Engineering an antibody Fv against a HicA family toxin

The target is a bacterial HicA family toxin from a type II toxin-antitoxin system. The site addressed here is a surface of strands and a connecting loop.

Target sequence: MNPRKETIRLLEAHGFLLARHGGNHDIYFHPETRLTIPVKRHDFDEDDMRYILKEAKIDKNQMGKRKGKK

Starting Fv: VH: QVQLQQPGAELVKPGASVKVSCKASGYIRDFYFVYWVKQRPGQGLEWIGRIFARSGEVNYNQKFKGKATLTVDKSSSTAYMQLSSLTSEDSAVYYCAILVEVDGRWTMYWGQGTSVTVSS VL: DIVMTQSQKFMSTSVGDRVSVTCKASQNVGKTVAWYQQKPGQSPKALIYSASNRESGVPDRFTGSGSGTDFTLTISNVQSEDLAEYFCQQSSSWPQTFGAGTKLELK

Binder residues are labelled VH or VL and numbered sequentially along each chain, not by an antibody convention. Every structure and effect on binding described here comes from computation, not experiment.

The site comprises strand residues L17 to R20, F29, R34 and T36, and loop residues P31 to T33. At the start, VH F33, F52, L99 and W106 cover the target's nonpolar L17, F29 and P31. Salt bridges join VH R50 to target E32, VH E101 to target R20, and VL E55 to target R34. Each design is made from and compared with the best so far, called the reference.

1. With VH F33H+L99M, predicted binding is weaker. In the reference, VH F33 lies against target L17, F29 and P31, and VH L99 against target F29, P31 and R34. The new design cannot be placed reliably. A more polar ring and a more flexible chain may suit this patch poorly, but their effects cannot be separated.

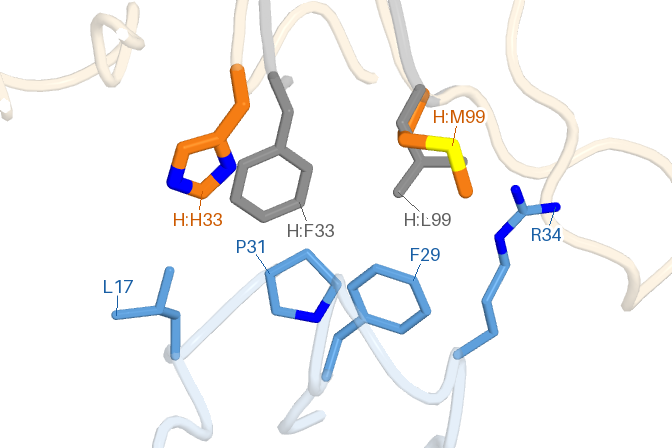
VH F33H+L99M is overlaid on the reference pose near target L17, F29, P31 and R34, with old side chains gray, new ones orange and target residues blue. Only one of the repeated predictions is pictured each time, with dashes for its possible hydrogen bonds; only those that persist from model to model count as bonds in the text.

2. VH F33T + VL Q96K is predicted to be damaging, and its pose is uncertain. Threonine offers the nonpolar patch much less surface than phenylalanine, while lysine replaces a glutamine that hydrogen-bonds to target E32. Lysine could in principle pair with that glutamate, but opposite charges also need suitable geometry.

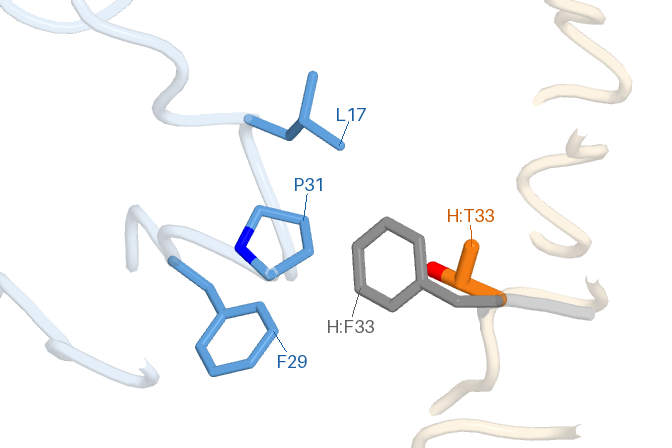
VH F33T is shown with target L17, F29 and P31.

3. VH F33Y alone lowers predicted affinity. Tyrosine adds only a hydroxyl to the ring that meets target L17, F29 and P31, yet no dependable pose emerges. A snug site that disfavors polar groups would fit this result and those with histidine and threonine.

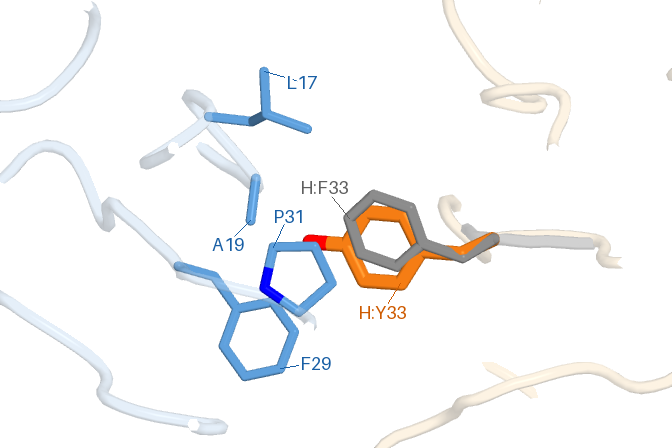
VH F33Y is overlaid on the reference pose beside target L17, A19, F29 and P31.

4. With VH F31L + VL W94F, the modelled interaction gets much stronger. Neither original residue has a stable target contact. Now VH L31 in CDR-H1 rests on target A19, VL F94 in CDR-L3 meets target K69 and K70, and VH Y35 gains packing against target E32. The smaller side chains may let the surfaces settle together, though neither change can be credited alone. This design becomes the reference.

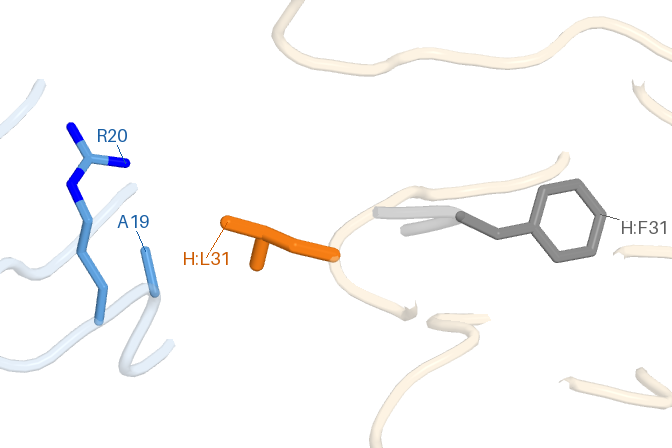
VH F31L appears near target A19 and R20, with the old binder overlaid on the new pose.

5. The predicted effect of VH Y35S + VL S92P is negative. VH Y35 both hydrogen-bonds to target E32 and lies against it, whereas serine does neither, presumably being too short. VL position 92 has no lasting contact before or after, although proline could constrain its loop. A new contact between VL T32 and target T33 does not compensate.

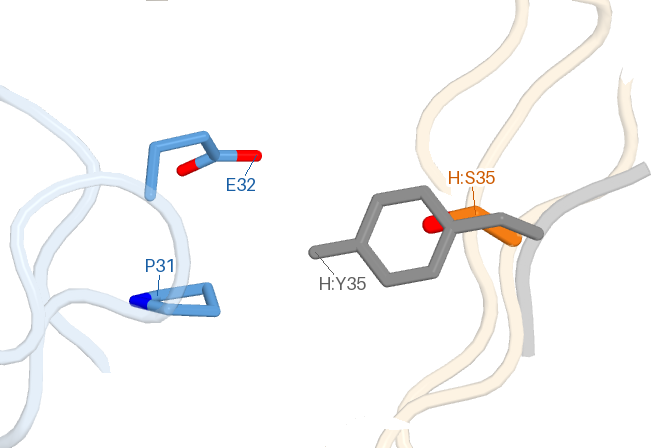
VH Y35S is shown with target P31 and E32.

6. VH Y35L + VL F94Y weakens predicted binding. Leucine gives up the hydrogen bond and packing with target E32, and VL Y94 no longer engages target K69 and K70. VL Y49 gains contact with target T33. Both designs lacking VH Y35 fare worse, which suggests that it matters, but each carries a second change.

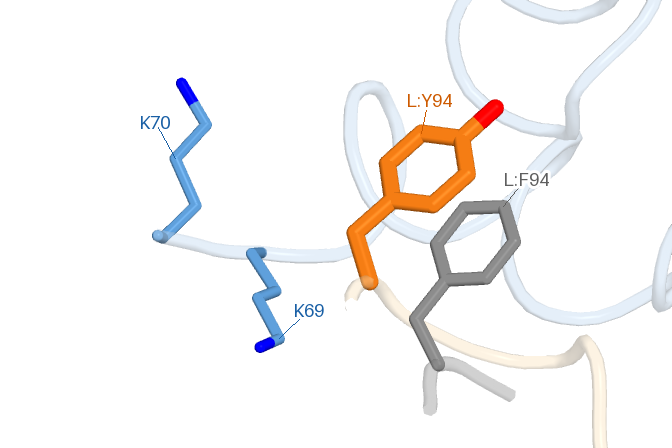
VL F94Y is shown with target K69 and K70.

7. VH G104Y is predicted to be tolerated, with no clear gain. Neither glycine nor tyrosine at this CDR-H3 position consistently reaches the target, so the added ring probably buries little surface. The reference keeps glycine.

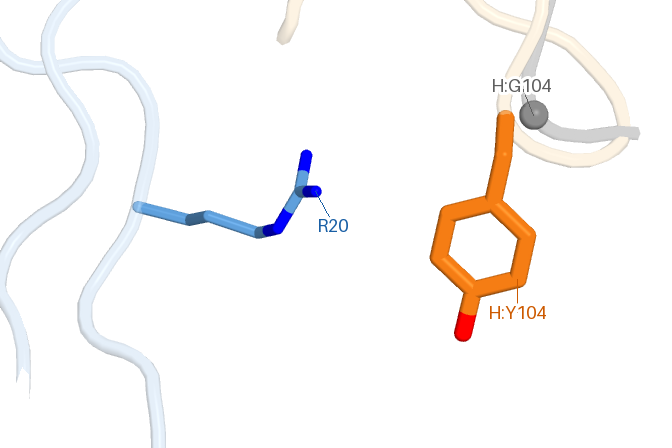
VH G104Y is shown with target R20.

8. After VH F52W, predicted affinity is about the same. Either ring at this CDR-H2 position rests on target L17, and the larger one finds no additional partner. The change is not kept.

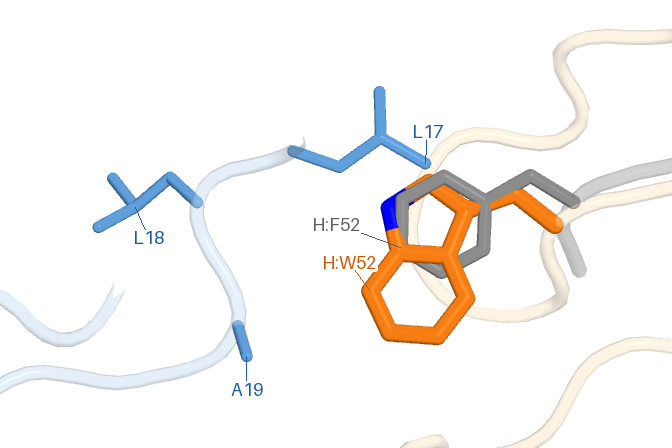
VH F52W appears beside target L17, L18 and A19.

9. VL S92D leaves the modelled interaction essentially unchanged. Serine has no regular partner, and aspartate only grazes target R66, while VL T32 gains contact with target E32. Such a glancing approach of opposite charges appears to be worth little, and the reference stands.

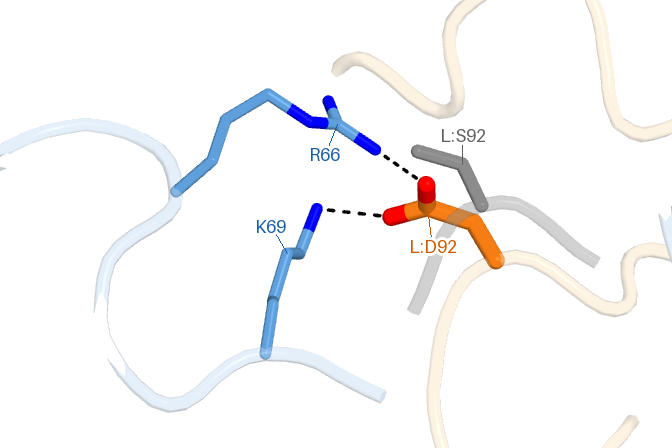
VL S92D is shown with target R66 and K69.

10. For VH L99I, predicted binding is weaker. Leucine in CDR-H3 spans target F29, P31 and R34, but isoleucine retains only P31. The pose moves, and VH F33 loses target F29. Because these side chains are isomers, shape is the likely cause: isoleucine branches nearer the backbone and puts less bulk at its tip.

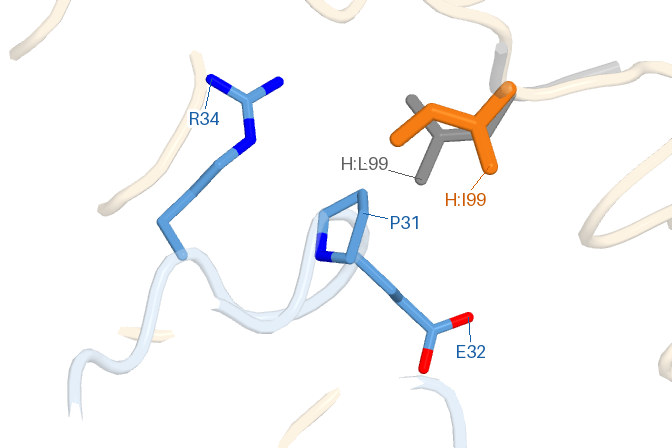
VH L99I appears near target P31, E32 and R34, with the old binder overlaid on the new pose.

11. The predicted effect of VH L31V + VL Y49W is neutral. Valine preserves the contact with target A19, and tryptophan, in the VL framework, lies against target R34 as tyrosine does. Both positions seem to allow some variation in size, but neither change is adopted.

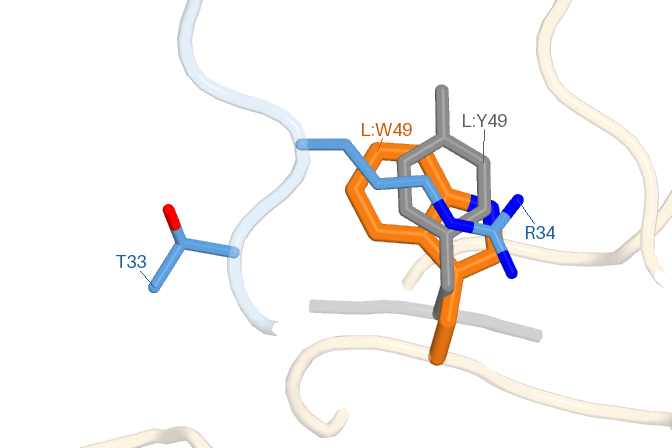
VL Y49W is shown with target T33 and R34.

12. VL Y49M+S92G also makes little difference to predicted affinity. Methionine maintains contact with target R34, suggesting that a ring is not essential there, and glycine merely brushes target K57. The pose differs, however, so a similar outcome need not reflect the same interactions. The reference is retained.

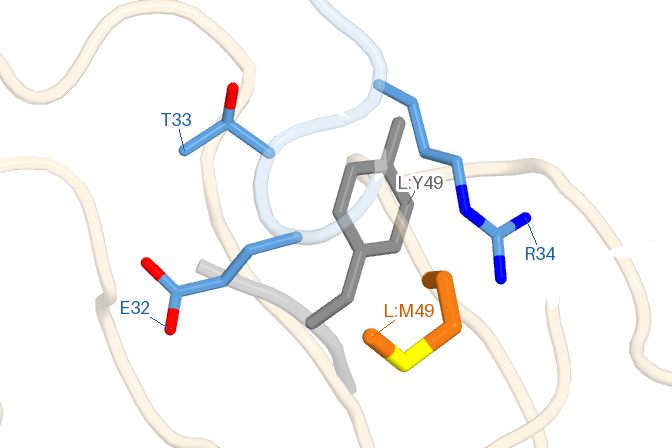
VL Y49M appears beside target E32, T33 and R34.

13. With VH F52I, predicted binding is stronger. Isoleucine contacts target L17 as phenylalanine does, and the differences arise elsewhere. VH L31 now also reaches target L17, VH R54 moves its hydrogen bond from the backbone of target A19 to that of L18, and VL T32 meets target T33. VH Y35 loses its packing against target E32. Since tryptophan brings no gain here, a compact side chain may help by letting its neighbors seat better. This design becomes the reference.

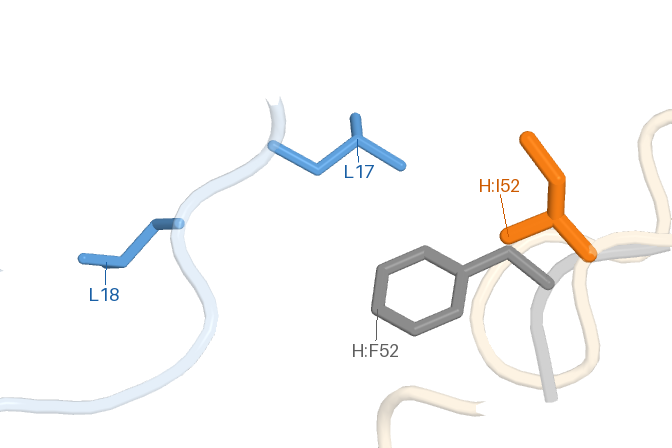
VH F52I is shown with target L17 and L18.

14. VL Q96H makes the modelled interaction weaker. Histidine touches target E32 but lacks glutamine's hydrogen bond to it. The binder shifts: VH F33 leaves target L17 and gains G15 and H30, while VH L31 loses target L17 and A19. The hydrogen bond may therefore help align the whole interface.

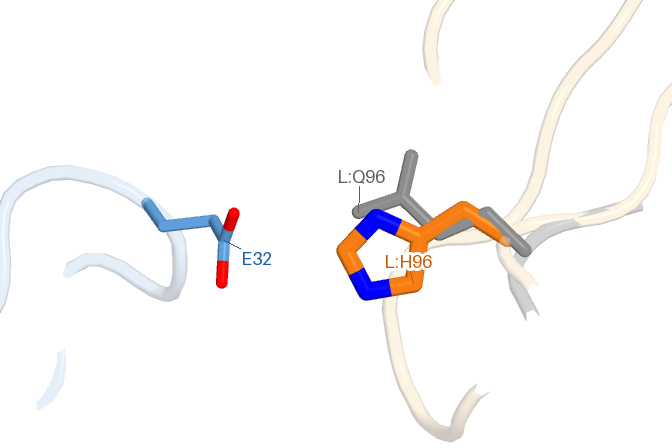
VL Q96H appears near target E32, with the old binder overlaid on the new pose.

15. VH R29W+R54D is predicted to be severely damaging. It removes a possible repulsion between VH R29 and target R20, but also the arginine that hydrogen-bonds to the backbone of target L18. Aspartate cannot donate such a bond. Without a reliable pose, the contacts cannot show which change is responsible.

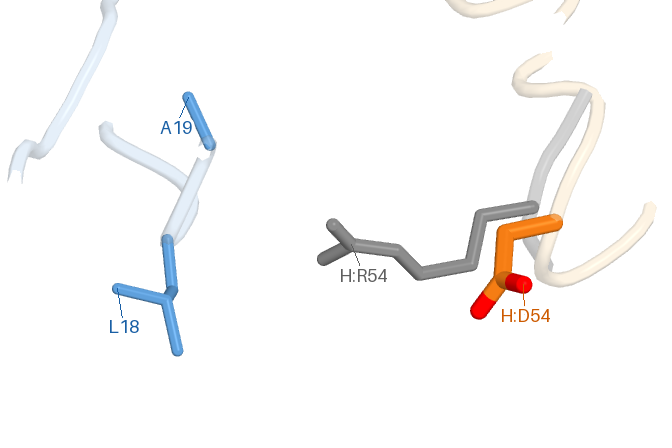
VH R54D is overlaid on the reference pose beside target L18 and A19.

16. Predicted affinity is lower for VH R54E + VL T32S. Glutamate exchanges the backbone hydrogen bond to target L18 for packing against that residue and a hydrogen bond to target H21. Serine, lacking threonine's methyl group, loses target T33 and only skims E32. The new contacts apparently do not repay those lost.

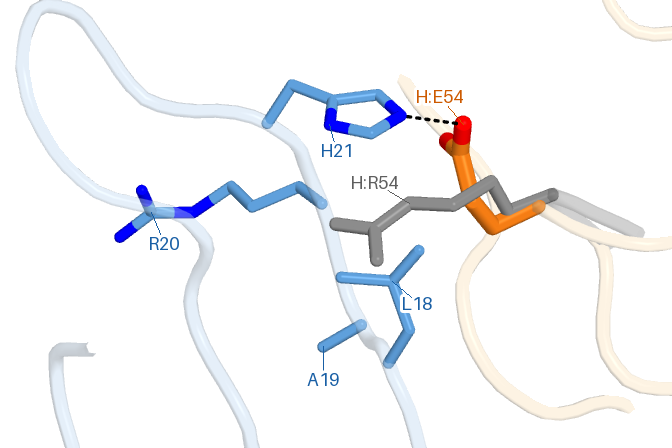
VH R54E appears near target L18, A19, R20 and H21, with the old binder overlaid on the new pose.

17. With VH R54K + VL Q96M, predicted binding is much weaker. Lysine keeps the positive charge but not the bond to target L18, and methionine lies against target E32 without hydrogen-bonding to it. As in design 14, the binder moves and VH L31 and F33 lose target L17. Similar charge or size seems a poor substitute for specific hydrogen bonds.

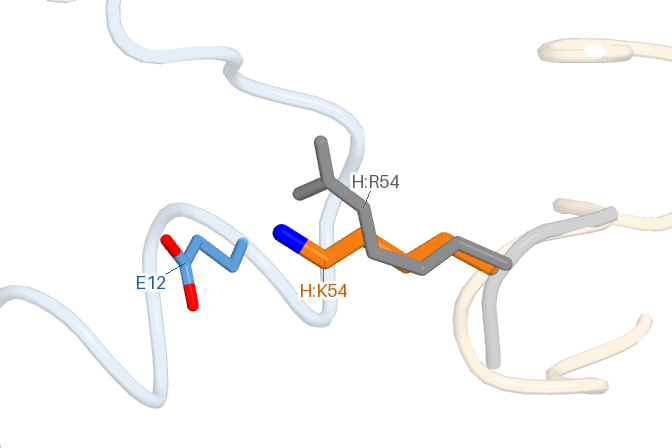
VH R54K appears with target E12, with the old binder overlaid on the new pose.

18. VL E55I+S91R has a strongly negative predicted effect. Isoleucine abolishes the salt bridge to target R34. VL S91 nestles against target E32 and hydrogen-bonds to its backbone, whereas arginine scarcely contacts it, perhaps being too bulky for the space. The pose again slides, taking VH L31 and F33 off target L17. Either change could contribute.

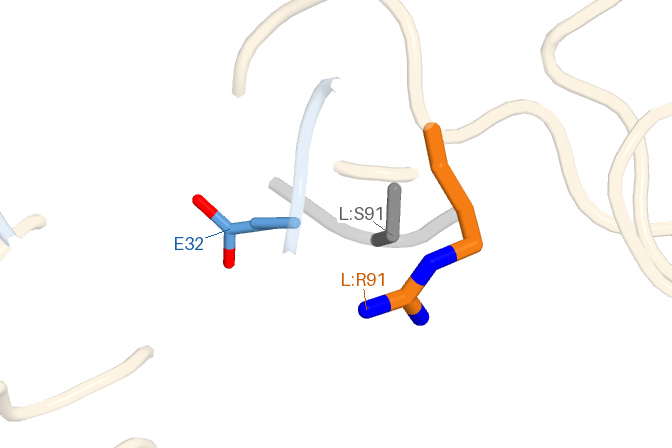
VL S91R is shown with target E32.

The best design overall is design 13, carrying VH F31L+F52I and VL W94F. Its predicted binding is much stronger than that of the starting Fv, and its interface is modelled with moderate confidence.

Final Fv: VH: QVQLQQPGAELVKPGASVKVSCKASGYIRDLYFVYWVKQRPGQGLEWIGRIIARSGEVNYNQKFKGKATLTVDKSSSTAYMQLSSLTSEDSAVYYCAILVEVDGRWTMYWGQGTSVTVSS VL: DIVMTQSQKFMSTSVGDRVSVTCKASQNVGKTVAWYQQKPGQSPKALIYSASNRESGVPDRFTGSGSGTDFTLTISNVQSEDLAEYFCQQSSSFPQTFGAGTKLELK

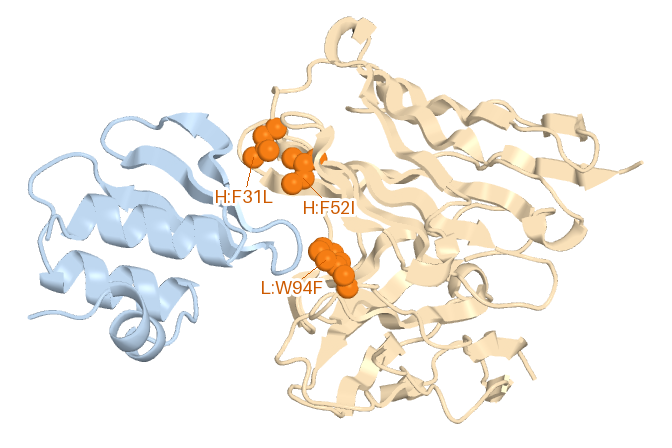
The final complex shows the target in pale blue and the binder in pale orange, with the side chains changed by VH F31L+F52I and VL W94F as orange spheres.

The predictions favor closely fitted nonpolar side chains over target L17, A19, F29 and P31. These are phenylalanine at VH 33, leucine at VH 99, isoleucine at VH 52 and a modest aliphatic residue at VH 31, alongside the untested VH W106. Phenylalanine is favored at VL 94, although it is tested only in paired changes and its partner in the final model is target E32.

Around this patch, the predictions favor precise polar contacts. Target E32 takes hydrogen bonds from VH Y35, VL S91 and VL Q96, and a salt bridge from VH R50. Glutamates at VH 101 and VL 55 pair with target R20 and R34, while VH R54 bonds to the backbone of target L18. Of these binder residues, only VL Q96 is tested alone.

VH 104, VL 49 and VL 92 accept some variation without predicted gain. The changes to avoid are those that add polarity at VH 33, move the branch point at VH 99, or strip away the polar partners of target E32, R34 and the L18 backbone.